Designing a minibinder against a Tir chaperone family protein

Our target is a Tir chaperone family protein from Oxalobacteraceae, or possibly one domain of it.

Target sequence: MATNFGELIDGFCRLKHLENGDELAAGAPLNVNGACCSLIYNKALDAEVVFLYVEYAYAPLDRLAATYKTLLRQNHLDFDGHGPGYCISPTTGKIVELTRLALPDLTPDRLAGTLVKHAARWQRWCDKNLPAT

Starting minibinder: MSLRAAERELARIRRQFREAIAARGIPESPEISELLDEFAEALDEIRAAAGIGDEWPTLARSREAREIYRRHEPRIHRLYERAVAILARR

Co-folded model of the target and the binder:
């Protein structure tokens, strides 16, 4: 269980000079260029998948329907079997991006690159949708 | 997530609610006033804790700030949903 995912997190923490990899491995959020990113791993659910959870924001109250409609259309355009999906967190009500990552394909370097890519995606969304924050 | 980022988001939500109420001509009511007050209370509590996470740039050093935010998360969610519900009745 923790051998492969735990080793990935330990290597990532060494690469990025992060302390307390145990918290990150347990799903604690990490700040990646301003984006709030979490890594969710449940061996009982799927031993070979890590979910990348990126918290976006609460949808703007003056454009709620338009915001959600655009994201639903983006889910369709981005679908490739492994691409990100947009949803509303049942816990917080925030817009979130979920991405399925194949654990056997990950290294510390690849995880770092993936996080940066998704943080950039989050930043572009915020710039477009939350300009007067 | 830093408490400063959470404070900015909550302030944005409160501002957008007030602006939407005004733009739609929704008359002020005890329900709307109470909600705006509850947003202000949540903001004050988060601001009172501001700075804890700002001094700790590492994952471990931001633990206390994350815990404070987690305790407020359900409240922020409920306040947002109430705002949505009020605007949906128009």
């Amino acid at each position: 269980m923790a051998t492969n995912f735990g080793e990935l997190i330990d290597g990532f923490c060494r690469l990025k000079h992060l302390e307390n990899g145990d918290e990150l491995a347990a799903g604690a959020p990490l700040n990646v260029n301003g984006a709030c990113c979490s890594l969710i791993y449940n061996k009982a659910l799927d031993a070979e998948v890590v979910f990348l959870y990126v918290e976006y924001a609460y949808a703007p109250l003056d454009r709620l329907a338009a915001t959600y409609k655009t994201l639903l259309r983006q889910n369709h355009l981005d679908f490739d079997g492994h691409g990100p999906g947009y949803c509303i967190s049942p816990t917080t009500g925030k817009i979130v991006e979920l991405t399925r990552l194949a654990l056997p394909d990950l290294t510390p370097d690849r995880l770092a690159g993936t996080l940066v890519k998704h943080a950039a995606r989050w930043q572009r969304w915020c710039d477009k949708n939350l300009p007067a924050t | 997530m830093s408490l400063r980022a959470a404070e900015r988001e909550l302030a944005r939500i409160r501002r957008q609610f007030r602006e939407a109420i005004a733009a739609r001509g929704i008359p002020e009511s005890p329900e709307i006033s109470e909600l705006l007050d509850e947003f202000a209370e949540a903001l004050d509590e988060i601001r009172a804790a501001a700075g804890i996470g700002d001094e700790w740039p590492t994952l471990a050093r931001s633990r206390e700030a994350r815990e404070i935010y987690r305790r407020h998360e359900p409240r922020i969610h409920r306040l947002y949903e109430r705002a949505v519900a009020i605007l949906a009745r128009r």

Every structure and binding effect we discuss comes from computation rather than experiment.

We begin with E9Y+R66I+E73L. The binder's Glu9, in helix 1, touches target Ala57 and Tyr58, hydrogen-bonds to the Tyr58 backbone and pairs with target Lys94. In helix 4, Arg66 meets target Glu23 and Pro29, while Glu73 rests on target Thr92 near the like-charged Glu55. Predicted affinity falls sharply, and no reliable pose emerges. Losing the salt bridges may be responsible.

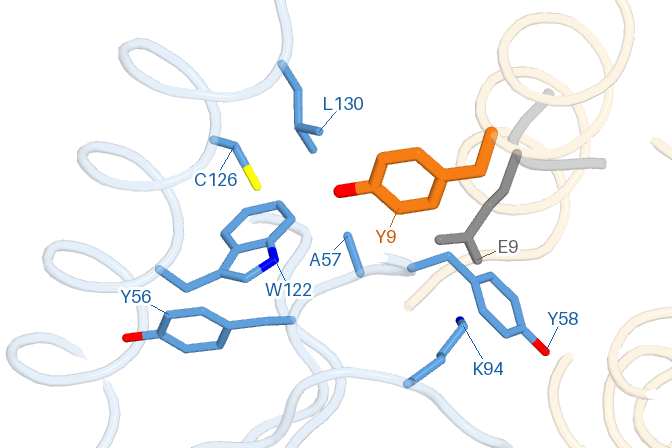
E9Y near target Ala57, Tyr58 and Lys94, with the old side chain gray, the new one orange and target residues blue. Each close-up shows one of several predicted models, with close polar atoms joined by dashes; the discussion ignores those that don't recur across predictions.

Next comes A60V+R63Y+R66S. Binder Ala60 grazes target Asn20, and both arginines pair with target Glu23. This candidate is expected to be a weaker binder. Val60 only brushes target Pro29, and Tyr63 and Ser66 find no lasting partner. Leaving Glu23 without either arginine may outweigh a new backbone hydrogen bond from binder His77 to target Tyr58.

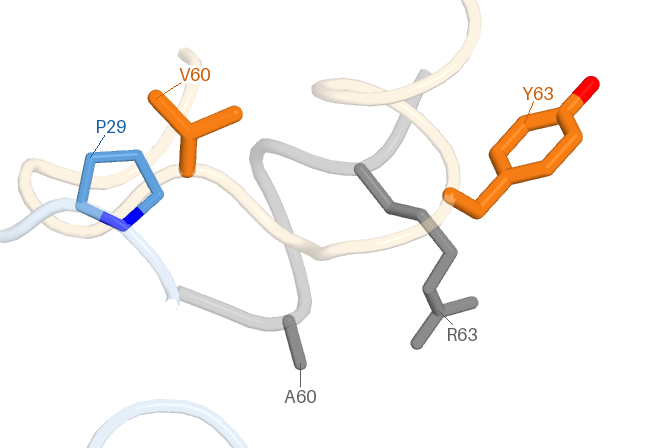
A60V+R63Y with target Pro29, the old binder laid onto the new pose.

Now consider R12A+F17Q+Y69F. Binder Arg12 hydrogen-bonds to the target's Tyr58 backbone and lies against its Leu130, Phe17 skims target Leu61, and Tyr69 hydrogen-bonds to target Lys94. The combination is predicted to be very damaging and yields no trustworthy pose. Alanine cannot match arginine's reach, though any of these substitutions could contribute.

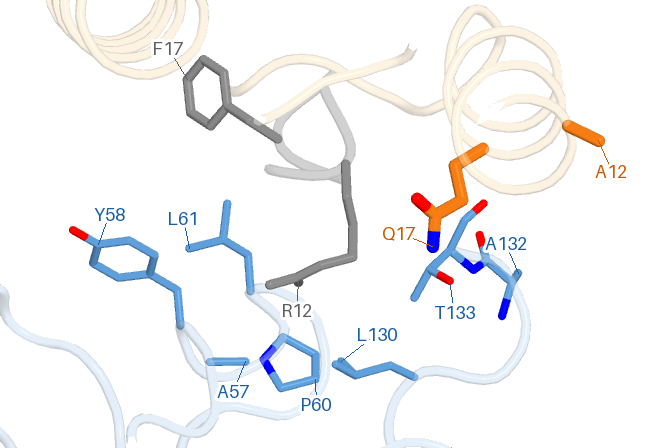
R12A+F17Q near target Tyr58, Leu61 and Leu130, laid onto the earlier pose.

M1Y+E9K+L87F reverses the charge facing target Lys94 and changes Met1, which touches target Cys36, and Leu87, which touches target Leu61. Predicted affinity drops steeply, with no convincing placement. Repulsion between the lysines is a plausible cause.

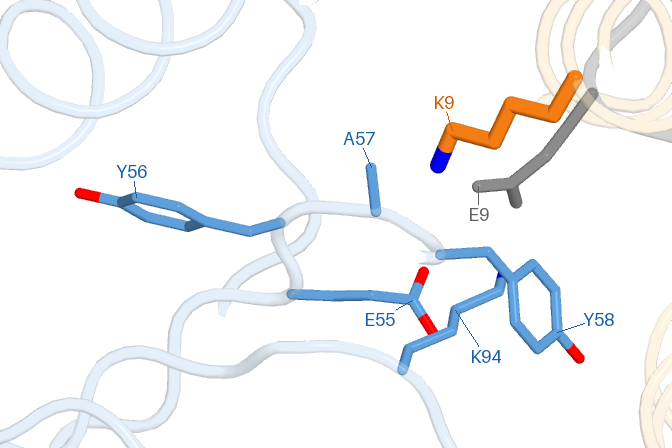
E9K near target Glu55, Tyr58 and Lys94.

S2T+R14L+D37G changes binder residues that have no persistent target contact. It is predicted to be tolerated, and we keep the starting design. Thr2 just reaches target Asn31 and the others stay clear, so the interface has little reason to respond.

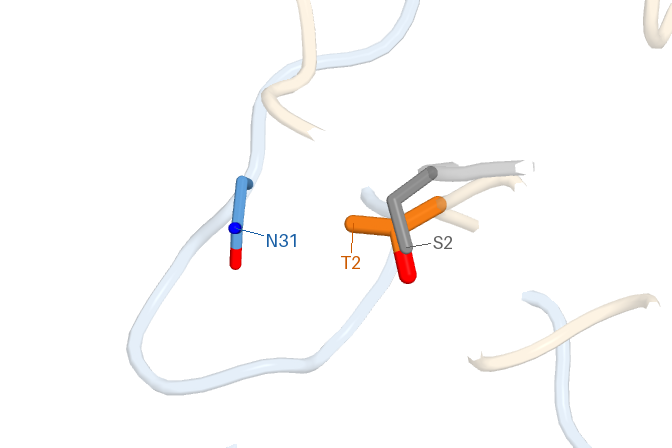
S2T beside target Asn31.

In R66F+H77Y+I86A, Arg66 is again the partner of target Glu23 and Pro29. His77 sits against the target's Thr92 and Gly93 and hydrogen-bonds to its Thr91 backbone, while Ile86 makes no contact. Predicted affinity is about unchanged, and the current lead stays. Phe66 keeps Pro29, and Tyr77 covers target Thr91 through Gly93. Ring packing may offset the lost polar bonds, or those bonds may matter little.

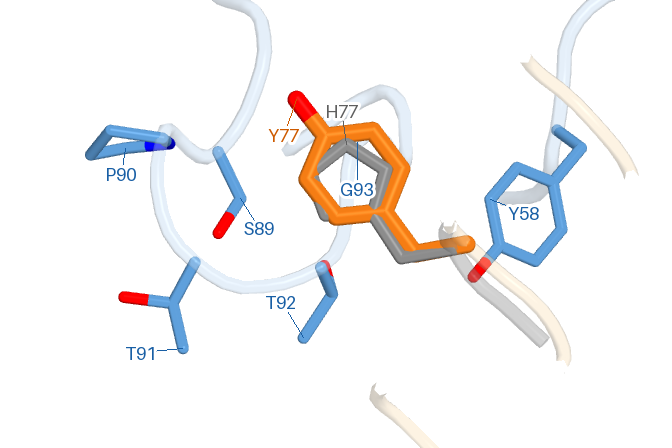
H77Y beside target Thr91, Thr92 and Gly93.

E9K+R66Q replaces the binder's partners for target Lys94 and Glu23. We expect a much weaker binder, and the model finds no dependable pose. Since the previous candidate gave up the Arg66 salt bridge without a net cost, suspicion falls on Lys9.

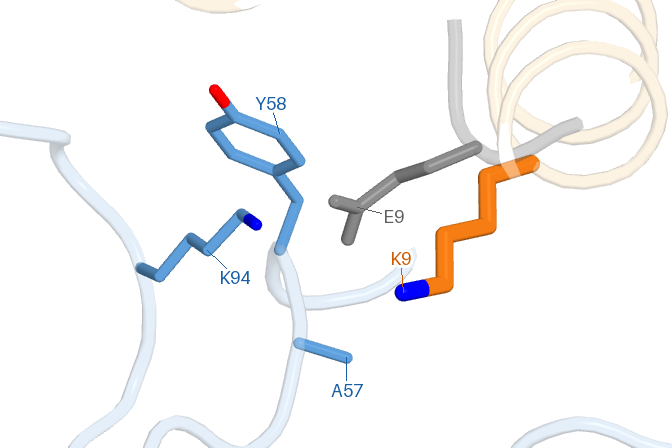
E9K with target Ala57, Tyr58 and Lys94.

E9Q+A60V+L87Q neutralizes the partner of target Lys94, enlarges the alanine near target Asn20 and makes the leucine on target Leu61 polar. This is predicted to be severely damaging, and the pose is uncertain. Glutamine cannot form a salt bridge and is a poor match for a greasy patch, so either position could be responsible.

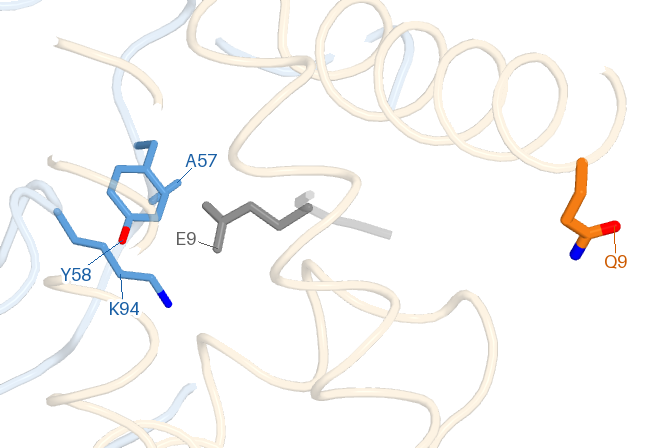
E9Q near target Tyr58 and Lys94, laid onto the earlier pose.

E9L+R15A+L87I revisits Glu9 and Leu87, on target Lys94 and Leu61 respectively, and trims Arg15, which brushes target Ala132 and Thr133. Predicted affinity falls a long way. Ile87 keeps Leu61 and Ala15 loses contact. Leu9 retains only target Tyr58, and binder Arg12 loses its bond to that residue's backbone. Despite some new packing elsewhere, hydrophobic contact seems unable to replace these polar interactions.

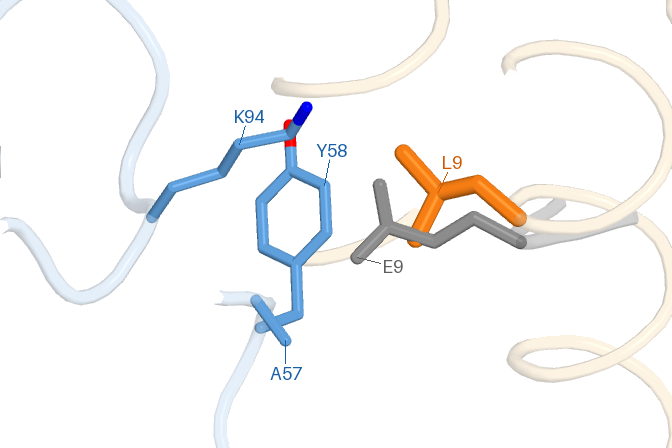
E9L with target Ala57, Tyr58 and Lys94.

We turn to S2T+R63P+Y69F. Ser2 has no partner, Arg63 pairs with target Glu23, and Tyr69 bonds to target Lys94. The set is predicted to be advantageous and becomes the current lead, so all three carry forward. None of the new residues holds a contact, although binder Leu59 now meets target Asn20. Proline might stiffen the start of helix 4, but the contacts do not explain the gain.

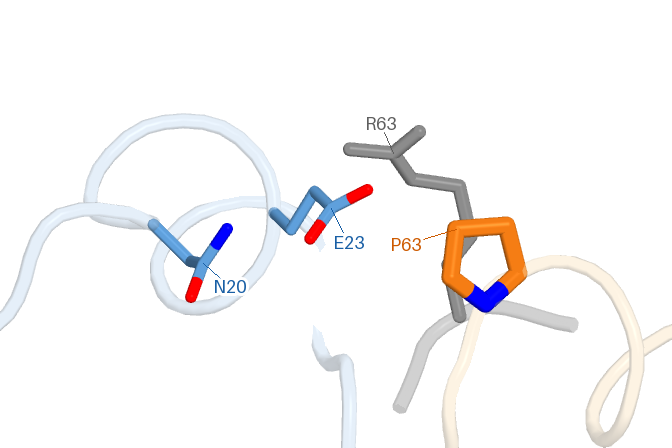
R63P near target Asn20 and Glu23.

On this background, E9L+A60F replaces the glutamate at target Tyr58 and Lys94 and an alanine that now touches nothing. A far weaker binder is expected. The pose moves, Phe60 finds no partner, and Leu9 again keeps only Tyr58. Binder Arg12 again loses its hydrogen bond, and binder Glu19 approaches the like-charged target Asp62. The repeated pattern points toward position 9.

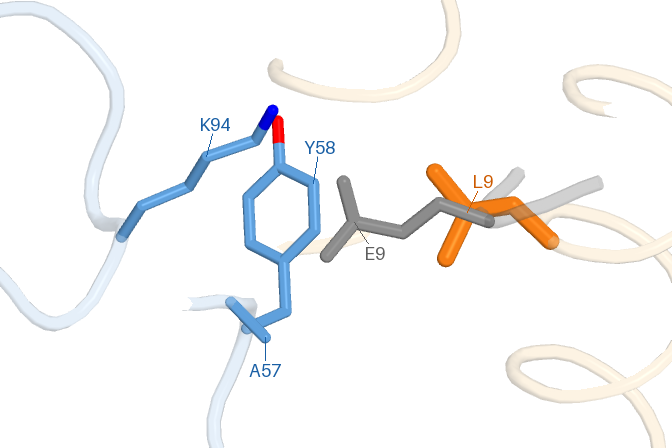
E9L beside target Tyr58 and Lys94.

M1I+Y80D changes the methionine on target Cys36 and a helix 4 tyrosine that lies against target Tyr58 and Leu61 while hydrogen-bonding to the target's Ala59 backbone. Predicted affinity plunges, with no credible pose. A short, charged aspartate probably cannot fill this largely nonpolar site.

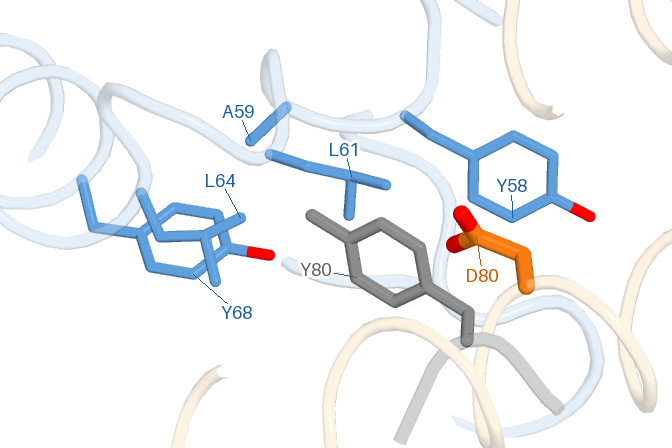
Y80D among target Tyr58, Ala59 and Leu61.

R12K+I76L+Y80K alters binder residues that all engage target Tyr58: Arg12 through its backbone, Ile76 and Tyr80 by packing. The substitutions are predicted to be highly damaging, leaving the placement unresolved. The first two are conservative, so replacing the ring with a charge is the likelier culprit.

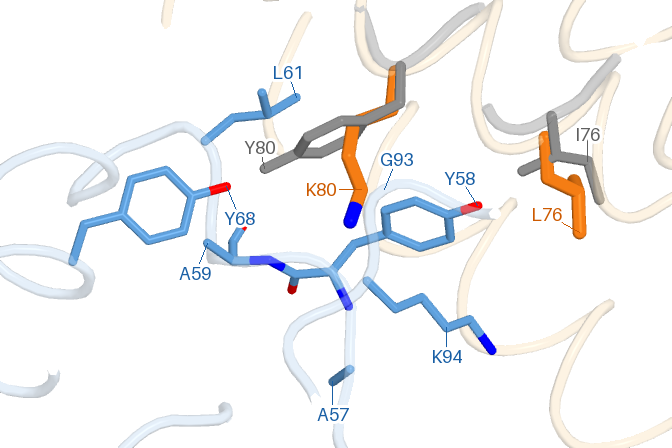
Y80K+I76L near target Tyr58, Ala59 and Leu61, laid onto the earlier pose.

In R61K+L87F, the binder's Arg61 lightly touches target Pro29, and its Leu87 rests on the target's Leu61. Predicted affinity falls. Lys61 makes no contact and Phe87 only skims its partner, although binder Arg15 gains target Thr133. The flat ring may fit less snugly than leucine.

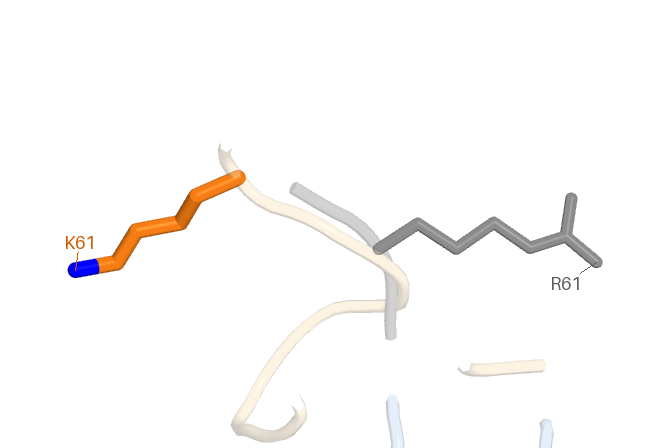
R61K, with the old binder laid onto the new pose and no target residue close enough to draw.

Now take E19R+I76T+H77S. Glu19 has no steady partner, Ile76 touches target Tyr58, and His77 lies along target Thr91 through Gly93. This candidate is expected to be a stronger binder, and we carry it forward as the current lead. Arg19 hydrogen-bonds to the target's Thr133 backbone, and Thr76 keeps Tyr58. Ser77 bonds to the target's Thr92 backbone and makes a backbone hydrogen bond with Tyr58.

The pose also shifts. Binder Gln16 and Ala20 reach target Asp62 and Phe17 settles on target Leu61, while Glu9 and Arg12 give up their bonds to the Tyr58 backbone. Smaller side chains may allow this reseating, and arginine should suit the acidic neighborhood, but we cannot divide the credit.

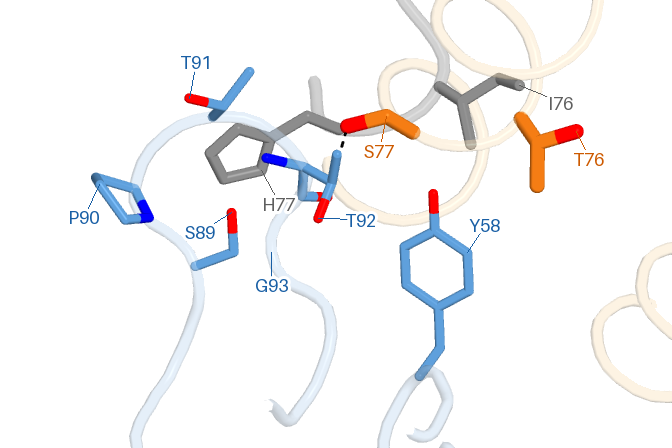
H77S+I76T near target Tyr58, Thr91 and Thr92.

E9H+R19F+Y80L replaces the binder's links to target Lys94, Thr133 and the Tyr58–Leu61 stretch, respectively. Predicted affinity falls heavily, and no pose is well supported. Each substitution removes a polar interaction. Leucine remains hydrophobic, but lacks tyrosine's ring and hydroxyl.

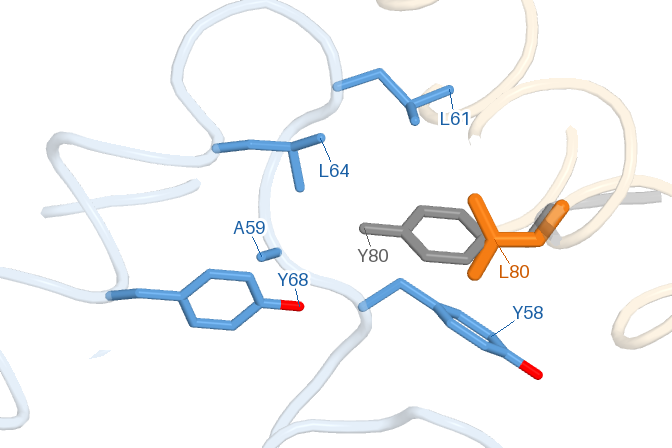
Y80L near target Tyr58, Ala59 and Leu61, laid onto the earlier pose.

E9V+F17Y+A20Q changes the helix 1 residues touching target Lys94 and Tyr58, Leu61, and Asp62, in that order. It is predicted to be strongly damaging. In a shifted pose, Val9 keeps Tyr58 without the salt bridge, Tyr17 scarcely reaches Leu61, and Gln20 spans Leu61 and Asp62 as binder Gln16 loses Asp62. Lost charge pairing and added bulk could both contribute.

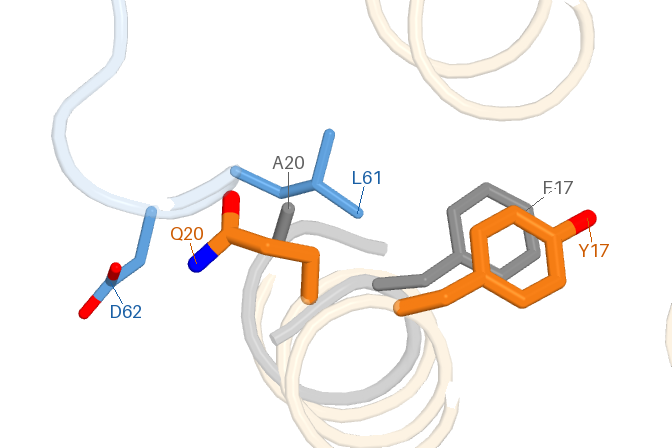
A20Q+F17Y beside target Leu61 and Asp62.

E9D+F17W+A20K changes the same residues, facing target Lys94, Leu61 and Asp62. We expect a much weaker binder, with no reliable pose to inspect. Aspartate preserves the charge but may be too short, and the larger residues may crowd the target's loop.

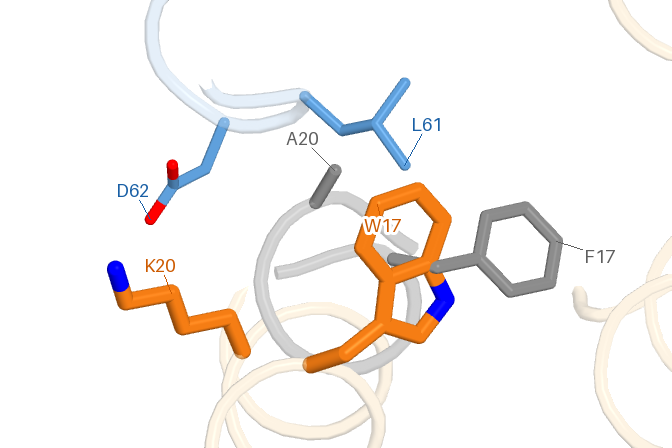
F17W+A20K near target Leu61 and Asp62, laid onto the earlier pose.

L10A+F39M changes residues in binder helices 1 and 2, neither in steady contact with the target. Predicted affinity rises, and this becomes the current lead. The new residues also stay clear, and binder Glu73 loses target Thr92. The contacts offer no explanation, though the helices may repack.

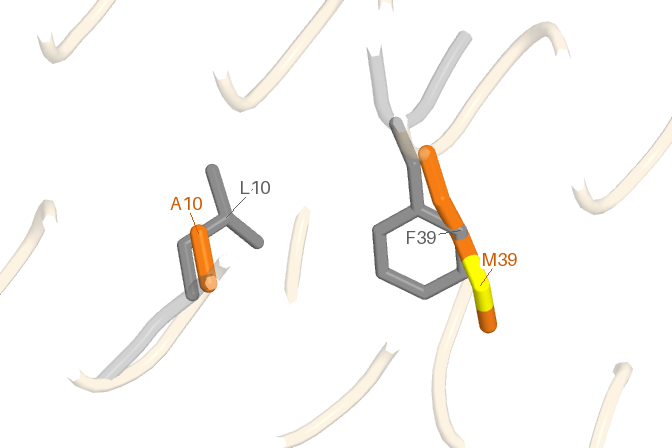
L10A+F39M, with no target residue close enough to draw.

That candidate is our best overall. It carries S2T+L10A+E19R+F39M+R63P+Y69F+I76T+H77S, has a confidently modelled interface, and is predicted to bind far better than the starting design.

Final sequence: MTLRAAEREAARIRRQFRRAIAARGIPESPEISELLDEMAEALDEIRAAAGIGDEWPTLARSPEAREIFRRHEPRTSRLYERAVAILARR

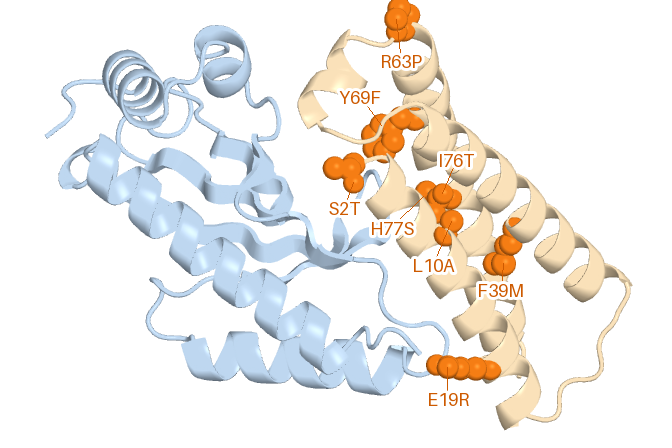
The final complex, with the target pale blue, the binder pale orange and substituted side chains as orange spheres.

So what does this target want? The predictions favor binder helices 1 and 4 gripping the target's loop from Tyr58 to Asp62. They favor glutamate at position 9, facing target Lys94, and tyrosine at position 80, packing against target Tyr58 and Leu61 and bonding to the Ala59 backbone. Every candidate replacing either is predicted to bind far worse, although other substitutions always came along.

Around these, the favored design uses aliphatic side chains: Ile13 on target Tyr58, Ala83 and Leu87 on target Leu61, and Val84 on target Leu64. Gln16 bonds to the target's Leu61 backbone, and arginines at 12, 15 and 19 reach the target's tail. Small residues suit binder positions 20, 76 and 77, the last with a hydroxyl for the target's Thr92 backbone. The original polar contacts of binder Arg63 and Tyr69 appear dispensable.

The predictions argue against changing the charge or length of Glu9, removing the ring of Tyr80 and, more tentatively, adding bulk at binder positions 17, 20 and 87.